Target, an RNase III domain-containing protein from Bipolaris: MAAGPPEYITSLQNDLDYHFANIRLLVEALRAPGAGCNTQNNFQDPDGYRRLSQLGESVIHLVIADEGYIKGHQRATVSFESQSVTQRALTCANRINLSECISTNLSQQGTPPSIKMITQSMMALCAAIYIDCGRDIIRLKSALHHIDFIENVDYTNADMENCS

Starting design, a 78-residue minibinder: SQEELDERMMALFNKALAKSDIDMTVADLEKFKQDPESFSAAREVFRKYQDGESEEDVLKMFQDVARAFMAKLARQSQ

A model of the two together, with the target as the first chain:
């Protein structure tokens, strides 16, 4: 092998504790819309990570609902966790230095990515893992738990006692 | 506690940013949290949410607060 993958790709997989069988999924999850349109023989989707991000959002909410049902959480608890997805995506992305890995178009180079870009790339990364692992929800949950994207939250009755 | 309420507010605020075209970075968000005028405006929006305003309307109001802050930030850098 002449050269290994870029250092940030290796570091990111180590931080995820997940190694992609299809690395193109990881690369797609890191491409902001409009980034990397090669004018030569490479065909790249101008949407970048947007399709993966759409899938990732659906799958994350499925995971949250499924975990809540299995653990016997009330509907209000599951709703609260769903409202926190963007915040958890930002926290997780910071932990794994995702901002440094996002590819942007020329007009955005040198500018830190926005909250929206970080969030969408993080959701796309979750979808990439989901697809790459064979669309196995149980295996996806394990990976998401490892990076603290989805917490095992044991809400007590005291924690849920906002007067009804 | 007020800390818990602020945390819930910021989760919705970040959701509003994610659903918008507002180009606010993590660094901008930290400045927003330390700006008393802007943070107070966000708390007023969150009170409306607690009083029964729909999430959809509240997210739009958070977007307005964020746009006002970004405009303020842009003027200060000139």
């Amino acid at each position: 092998m002449a050269a290994g993958p870029p250092e940030y790709i290796t570091s990111l997989q180590n931080d995820l504790d997940y190694h992609f069988a299809n690395i193109r999924l990881l690369v797609e999850a890191l491409r902001a819309p409009g980034a990397g349109c090669n004018t030569q023989n490479n065909f790249q989707d101008p949407d970048g990570y947007r399709r993966l991000s759409q899938l990732g959002e659906s799958v994350i909410h499925l995971v949250i609902a499924d975990e809540g049902y299995i653990k016997g959480h009330q509907r209000a608890t599951v709703s609260f966790e769903s409202q926190s997805v963007t915040q958890r995506a930002l926290t997780c992305a910071n932990r794994i230095n995702l901002s440094e890995c996002i590819s942007t178009n020329l007009s955005q180079q040198g500018t830190p990515p926005s909250i929206k870009m970080i969030t969408q790339s993080m959701m796309a990364l979750c979808a990439a893992i989901y697809i790459d692992c064979g669309r196995d929800i149980i295996r996806l949950k394990s990976a998401l738990h490892h990076i603290d994207f989805i917490e095992n939250v044991d809400y007590t009755n005291a924690d849920m006692e906002n007067c009804s | 506690s007020q800390e818990e309420l602020d945390e819930r507010m910021m989760a919705l605020f970040n959701k509003a940013l994610a659903k918008s075209d507002i180009d606010m970075t993590v660094a901008d968000l930290e400045k927003f949290k330390q700006d008393p005028e802007s943070f107070s405006a966000a708390r007023e929006v969150f009170r409306k949410y607690q009083d029964g305003e729909s999430e959809e309307d509240v997210l739009k109001m958070f977007q307005d607060v964020a746009r006002a802050f970004m405009a303020k930030l842009a003027r200060q850098s000139q």

The site on the target comprised helical residues Phe80, Gln83, Ser84, Thr86, Gln87, Leu90, Ile115, Lys116 and Ile118, together with the Pro112–Ser114 loop. All structures and outcomes were computed rather than measured. Each candidate carried two binder edits and was compared with the template, the best design up to that point, which was replaced only by an improvement.

The A18S and Q76E edits spared predicted affinity. In helix 1, Ala18 had rested against target Thr119, whereas serine only grazed it and its neighbours. Position 76, in helix 4, made no lasting target contact with either side chain.

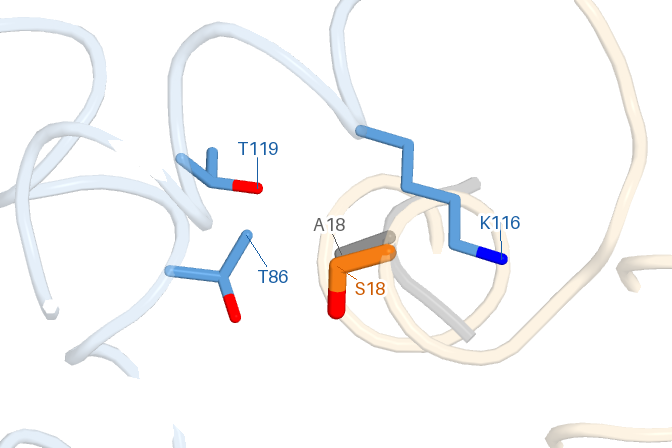
A18S near target Thr86, Lys116 and Thr119, with the old side chain gray, the new one orange and target residues blue. Only one of the repeated predictions is pictured each time, with dashes for its possible hydrogen bonds; the text follows the consensus of the predictions, so the two can differ.

The predicted outcome of L17Y with M24Q was a large loss. Leu17 in helix 1 had packed against target Ile115, and loop residue Met24 had formed a backbone hydrogen bond with it. The candidate could not be placed reliably, perhaps because bulkier or more polar side chains suited this hydrophobic spot poorly.

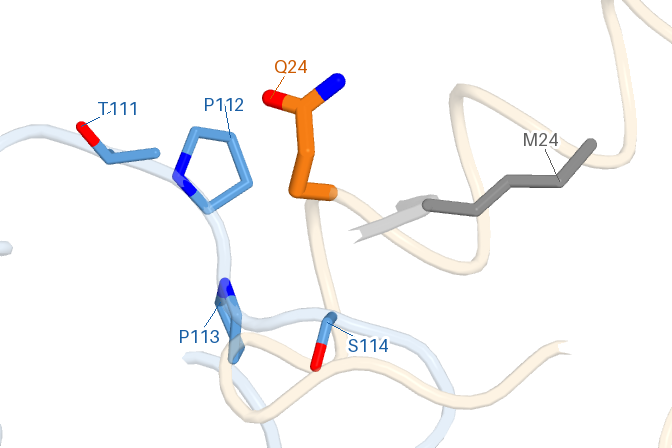
M24Q, laid onto the earlier design's pose, near target Thr111 to Ser114.

With A18Y and T25D, the binder was predicted to perform like the template. Tyr18 kept the contact with target Thr119, added packing on Glu57, Thr86 and Gln120, and hydrogen-bonded to Glu57. In the binder's loop, Asp25 lay against target Pro112 as threonine had. The extra contacts brought no net benefit.

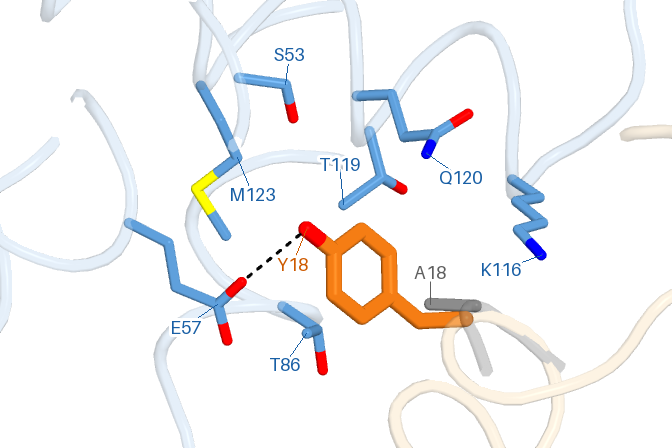
A18Y among target Glu57, Thr86, Lys116, Thr119 and Gln120.

Introducing S20A and L29P severely impaired modelled binding and left the pose uncertain. Loop residue Ser20 had bonded to target Lys116 through its backbone, which alanine could in principle still do. Leu29 had packed on target Ile115, and proline probably both removed that packing and strained helix 2.

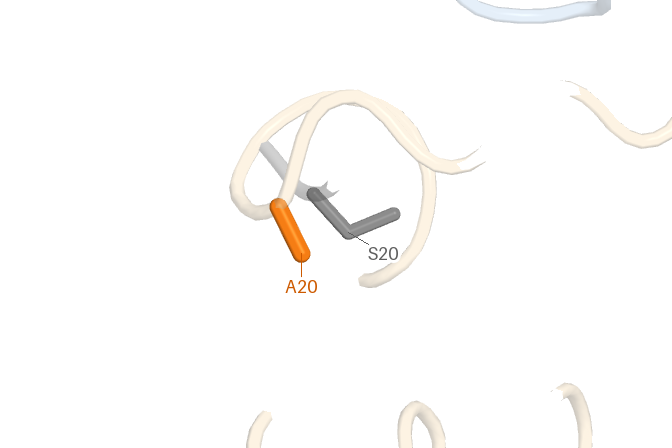
S20A, laid onto the earlier design's pose, with no target residue close enough to be drawn.

The R8A and A11T variant reduced predicted binding, and no dependable pose emerged. In helix 1, Arg8 had lain against target Phe80, a contact alanine was likely too short to make. Ala11 had only brushed target Gln83 and Gln87, but a branched threonine may have crowded them.

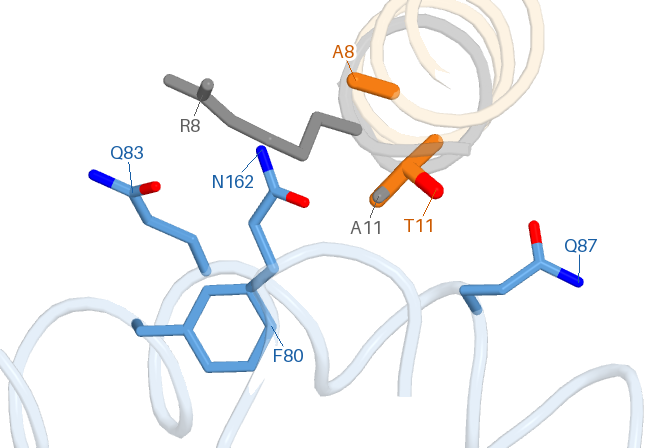
R8A and A11T near target Phe80, Gln83 and Gln87.

With Y49L and E55K, computed binding came out weaker than for the template. Tyr49 in helix 3 and Glu55 in helix 4 had both hydrogen-bonded to target Gln83. Leucine, lacking a polar group, lost contact, and lysine made only a glancing one, suggesting that at least one bond mattered.

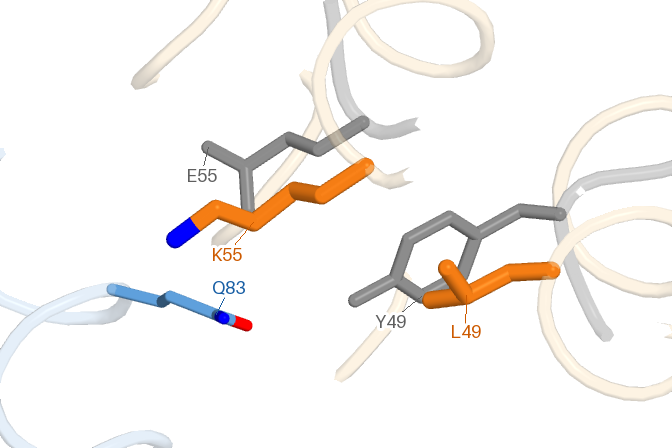
Y49L and E55K beside target Gln83.

The L12A and L29Q edits heavily compromised predicted affinity. Leu12 in helix 1 had packed on target Gln83, and Leu29 on target Ile115. Shortening one and making the other polar plausibly weakened both patches, and the model found no reliable placement.

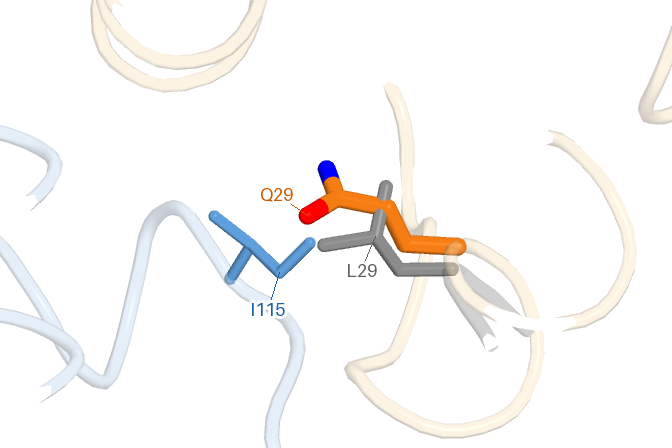
L29Q beside target Ile115.

The predicted outcome of E7N with K15L, both in helix 1, was a large improvement, and this candidate became the template. Neither Glu7 nor Asn7 steadily engaged the target. Lys15 had grazed target Thr86, and leucine grazed Gln83 as well. Binder Ala11 gained packing on target Ser84, while binder Asp21 lost its salt bridge to target Lys116. These small shifts did not explain the gain, although leucine may have steadied the helix or better suited an uncharged surface.

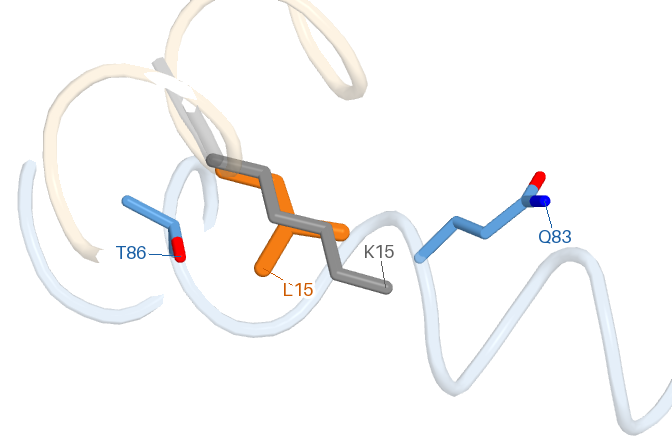
K15L near target Gln83 and Thr86.

With M10N and N14L, the binder was predicted to outperform the template, and both edits were carried forward. In helix 1, Asn14 had packed on target Thr86 and Leu90 and hydrogen-bonded to Gln87. Leucine gave up the bond but packed on all three and reached Ile115, apparently bridging two hydrophobic target side chains. Position 10 only skimmed target Gln87 before and after. Binder Asn7 gained hydrogen bonds to Gln87, while binder Leu17 and Thr25 lost their packing.

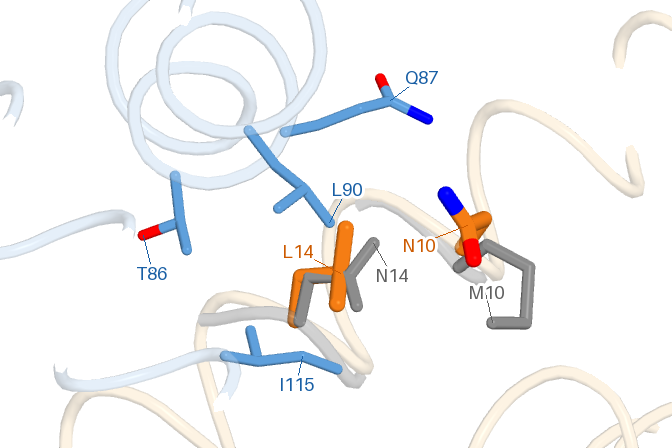
N14L and M10N near target Thr86, Gln87, Leu90 and Ile115.

Introducing L14H and D23Q impaired modelled binding. His14 retained target Thr86 and Gln87 but lost Leu90 and Ile115, and binder Asn7 no longer bonded to Gln87. In the loop, Gln23 preserved the hydrogen bond from Asp23 to target Ser114, making the polar ring at position 14 the likelier cause.

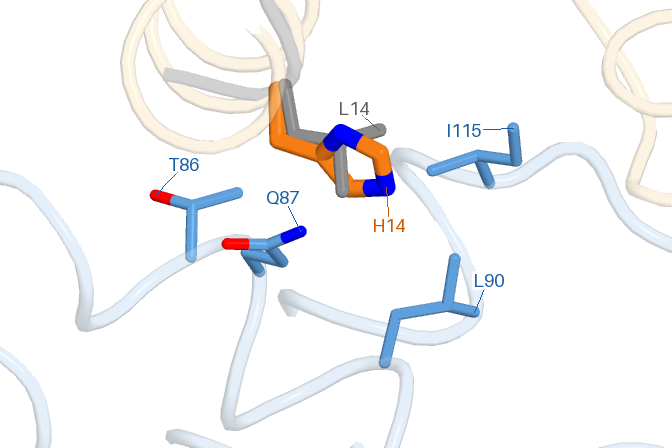
L14H near target Thr86, Gln87, Leu90 and Ile115.

The A18D and D28E variant did essentially nothing to predicted binding. Asp18 traded alanine's packing on target Thr86 for hydrogen bonds with Lys116 and Gln120, but sat near the like charge of target Glu57, so the effects may have cancelled. Position 28, in helix 2, still had no steady contact.

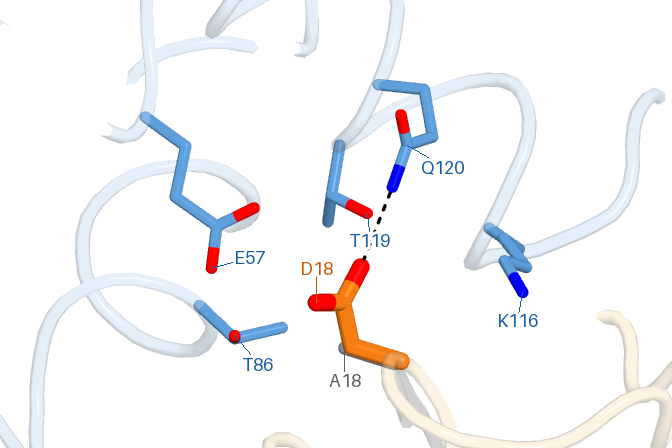
A18D among target Glu57, Thr86, Lys116, Thr119 and Gln120.

With N7K and V26A, computed binding came out weaker. Lysine lost the hydrogen bonds between Asn7 and target Gln87. Val26 in helix 2 had lightly touched target Leu90, Ile115 and Ile118, whereas alanine reached only Ile115. Either the new positive charge or the reduced hydrophobic cover could have been responsible.

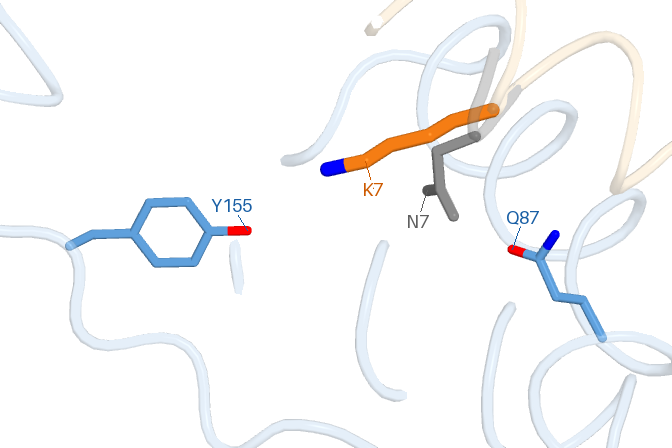
N7K near target Gln87 and Tyr155.

The T25R and L29Q edits compromised predicted affinity. Arg25, like threonine, merely skirted the target loop around Pro112. Gln29 still packed on target Ile115, but its amide was presumably a poorer partner for that hydrocarbon side chain than leucine.

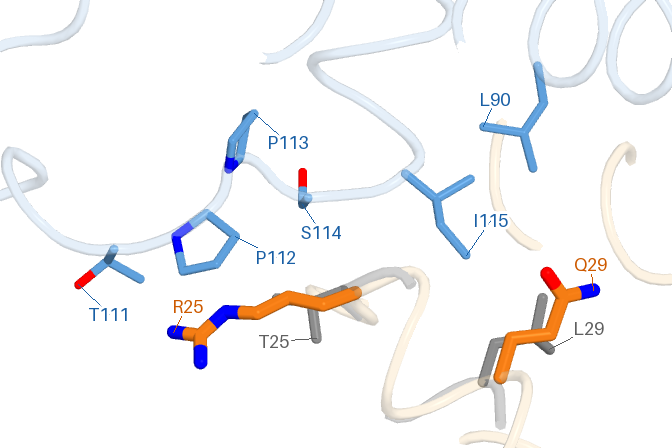
T25R and L29Q near target Leu90 and Thr111 to Ile115.

The predicted outcome of N7E with A18V was no appreciable change. Glu7 lost the hydrogen bonds to target Gln87, while binder Ala11 gained one through its backbone. Val18 kept the packing on target Thr86 and added Thr119. Asn7 therefore appeared dispensable in this setting, hinting that K15L had contributed more to the earlier gain.

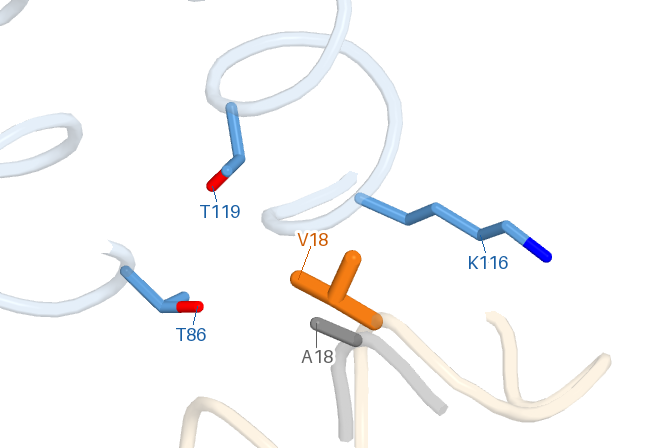
A18V near target Thr86, Lys116 and Thr119.

With L12N and L29I, the binder was predicted to underperform the template by a wide margin. Ile29 still packed on target Ile115, but the polar Asn12 hardly reached target Gln83. Binder Glu55 lost its bond to Gln83 and binder Leu14 its contact with Ile115, suggesting a wider disturbance that the restored Asp21 salt bridge to target Lys116 did not offset.

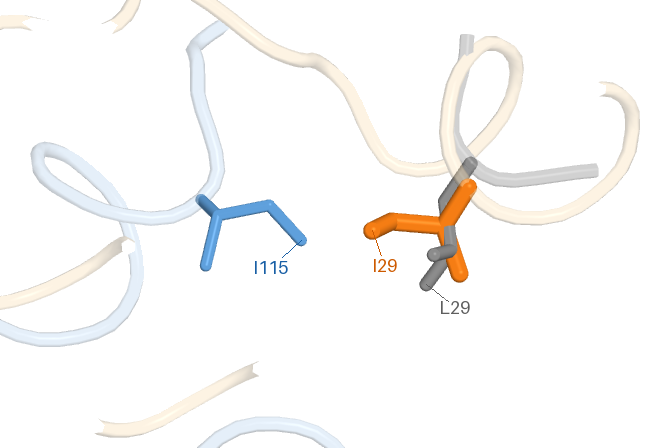
L29I beside target Ile115.

Introducing L14Y and Y49I severely impaired modelled binding. Tyr14 packed on target Thr86, Gln87 and Leu90 but, like histidine, missed Ile115, suggesting that rings fitted poorly here. Ile49, like leucine before it, lost the hydrogen bond to target Gln83.

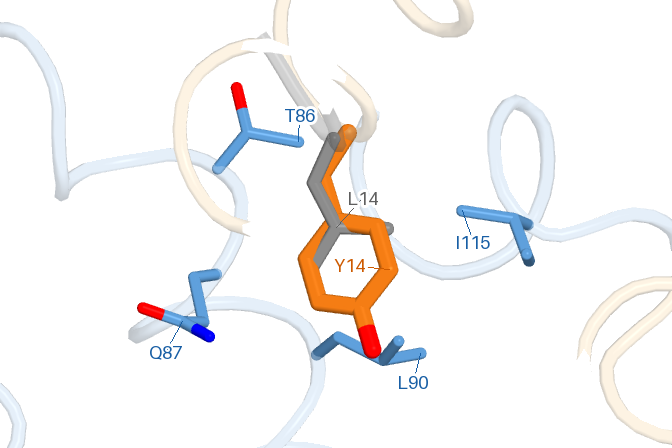
L14Y near target Thr86, Gln87, Leu90 and Ile115.

The L12E and M24I variant greatly reduced predicted binding. Ile24 kept the backbone hydrogen bond to target Ile115. Glu12, however, retained little of leucine's contact with target Gln83, and binder Ala11 lost its packing on target Ser84 and Gln87. A charge at position 12 may have unseated this part of helix 1.

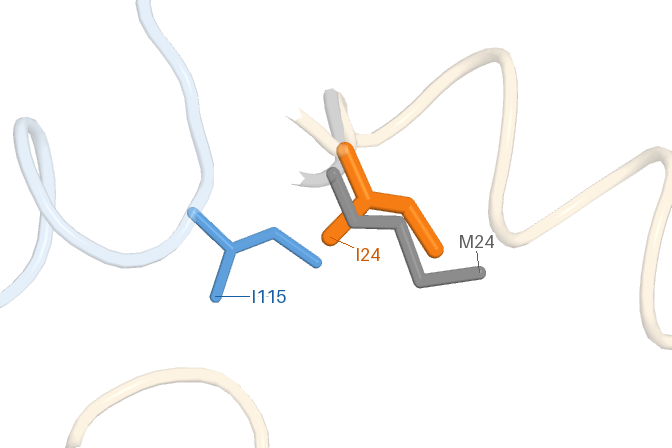
M24I beside target Ile115.

With N10F and S40K, computed binding came out about equal to the template's. Phe10 only grazed target Gln87, as asparagine had, and position 40 in helix 3 made no lasting contact either way. Both seemed peripheral to the interface.

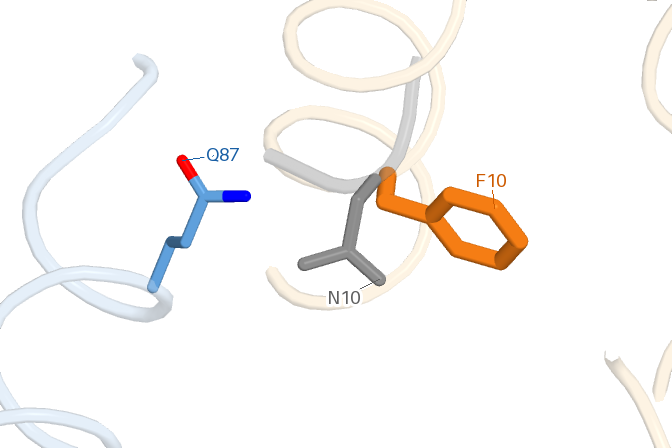
N10F near target Gln87.

The best design carried E7N, M10N, N14L and K15L, had a confidently modelled interface and was predicted to bind far better than the start.

Final design: SQEELDNRMNALFLLALAKSDIDMTVADLEKFKQDPESFSAAREVFRKYQDGESEEDVLKMFQDVARAFMAKLARQSQ

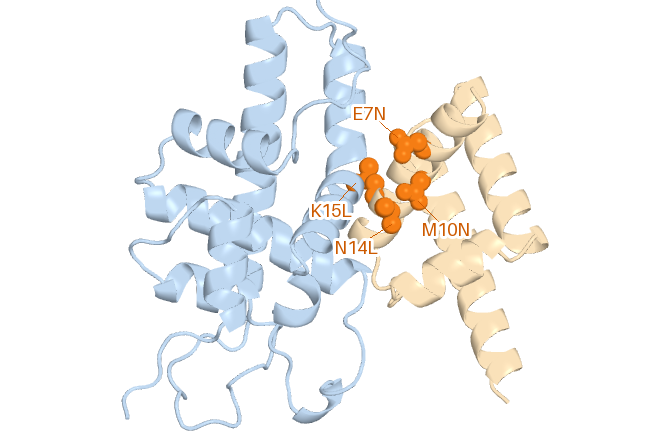
The final complex, with the target pale blue, the binder pale orange and side chains differing from the start as orange spheres.

Because edits came in pairs, preferences at single positions remained inferences. Overall, the predictions favored leucine at binder position 12 against target Gln83, at 14 across target Thr86, Gln87, Leu90 and Ile115, and at 29 against target Ile115. They also favored leucine over lysine at 15, although it made little direct contact.

Around these, the predictions supported keeping the binder's Arg8 on target Phe80, a small Ala11 against target Ser84 and Gln87, and Tyr49 and Glu55 as hydrogen-bond partners for target Gln83. The binder's loop held target Lys116 and Ile115 through backbone bonds from Ser20 and Met24, and target Ser114 through Asp23. Binder position 18 tolerated varied side chains, as did 10, and 7 accepted asparagine or glutamate. The predictions disfavored small or polar residues at 12, rings at 14, aliphatic residues at 49, and every replacement tried for Leu29, including isoleucine.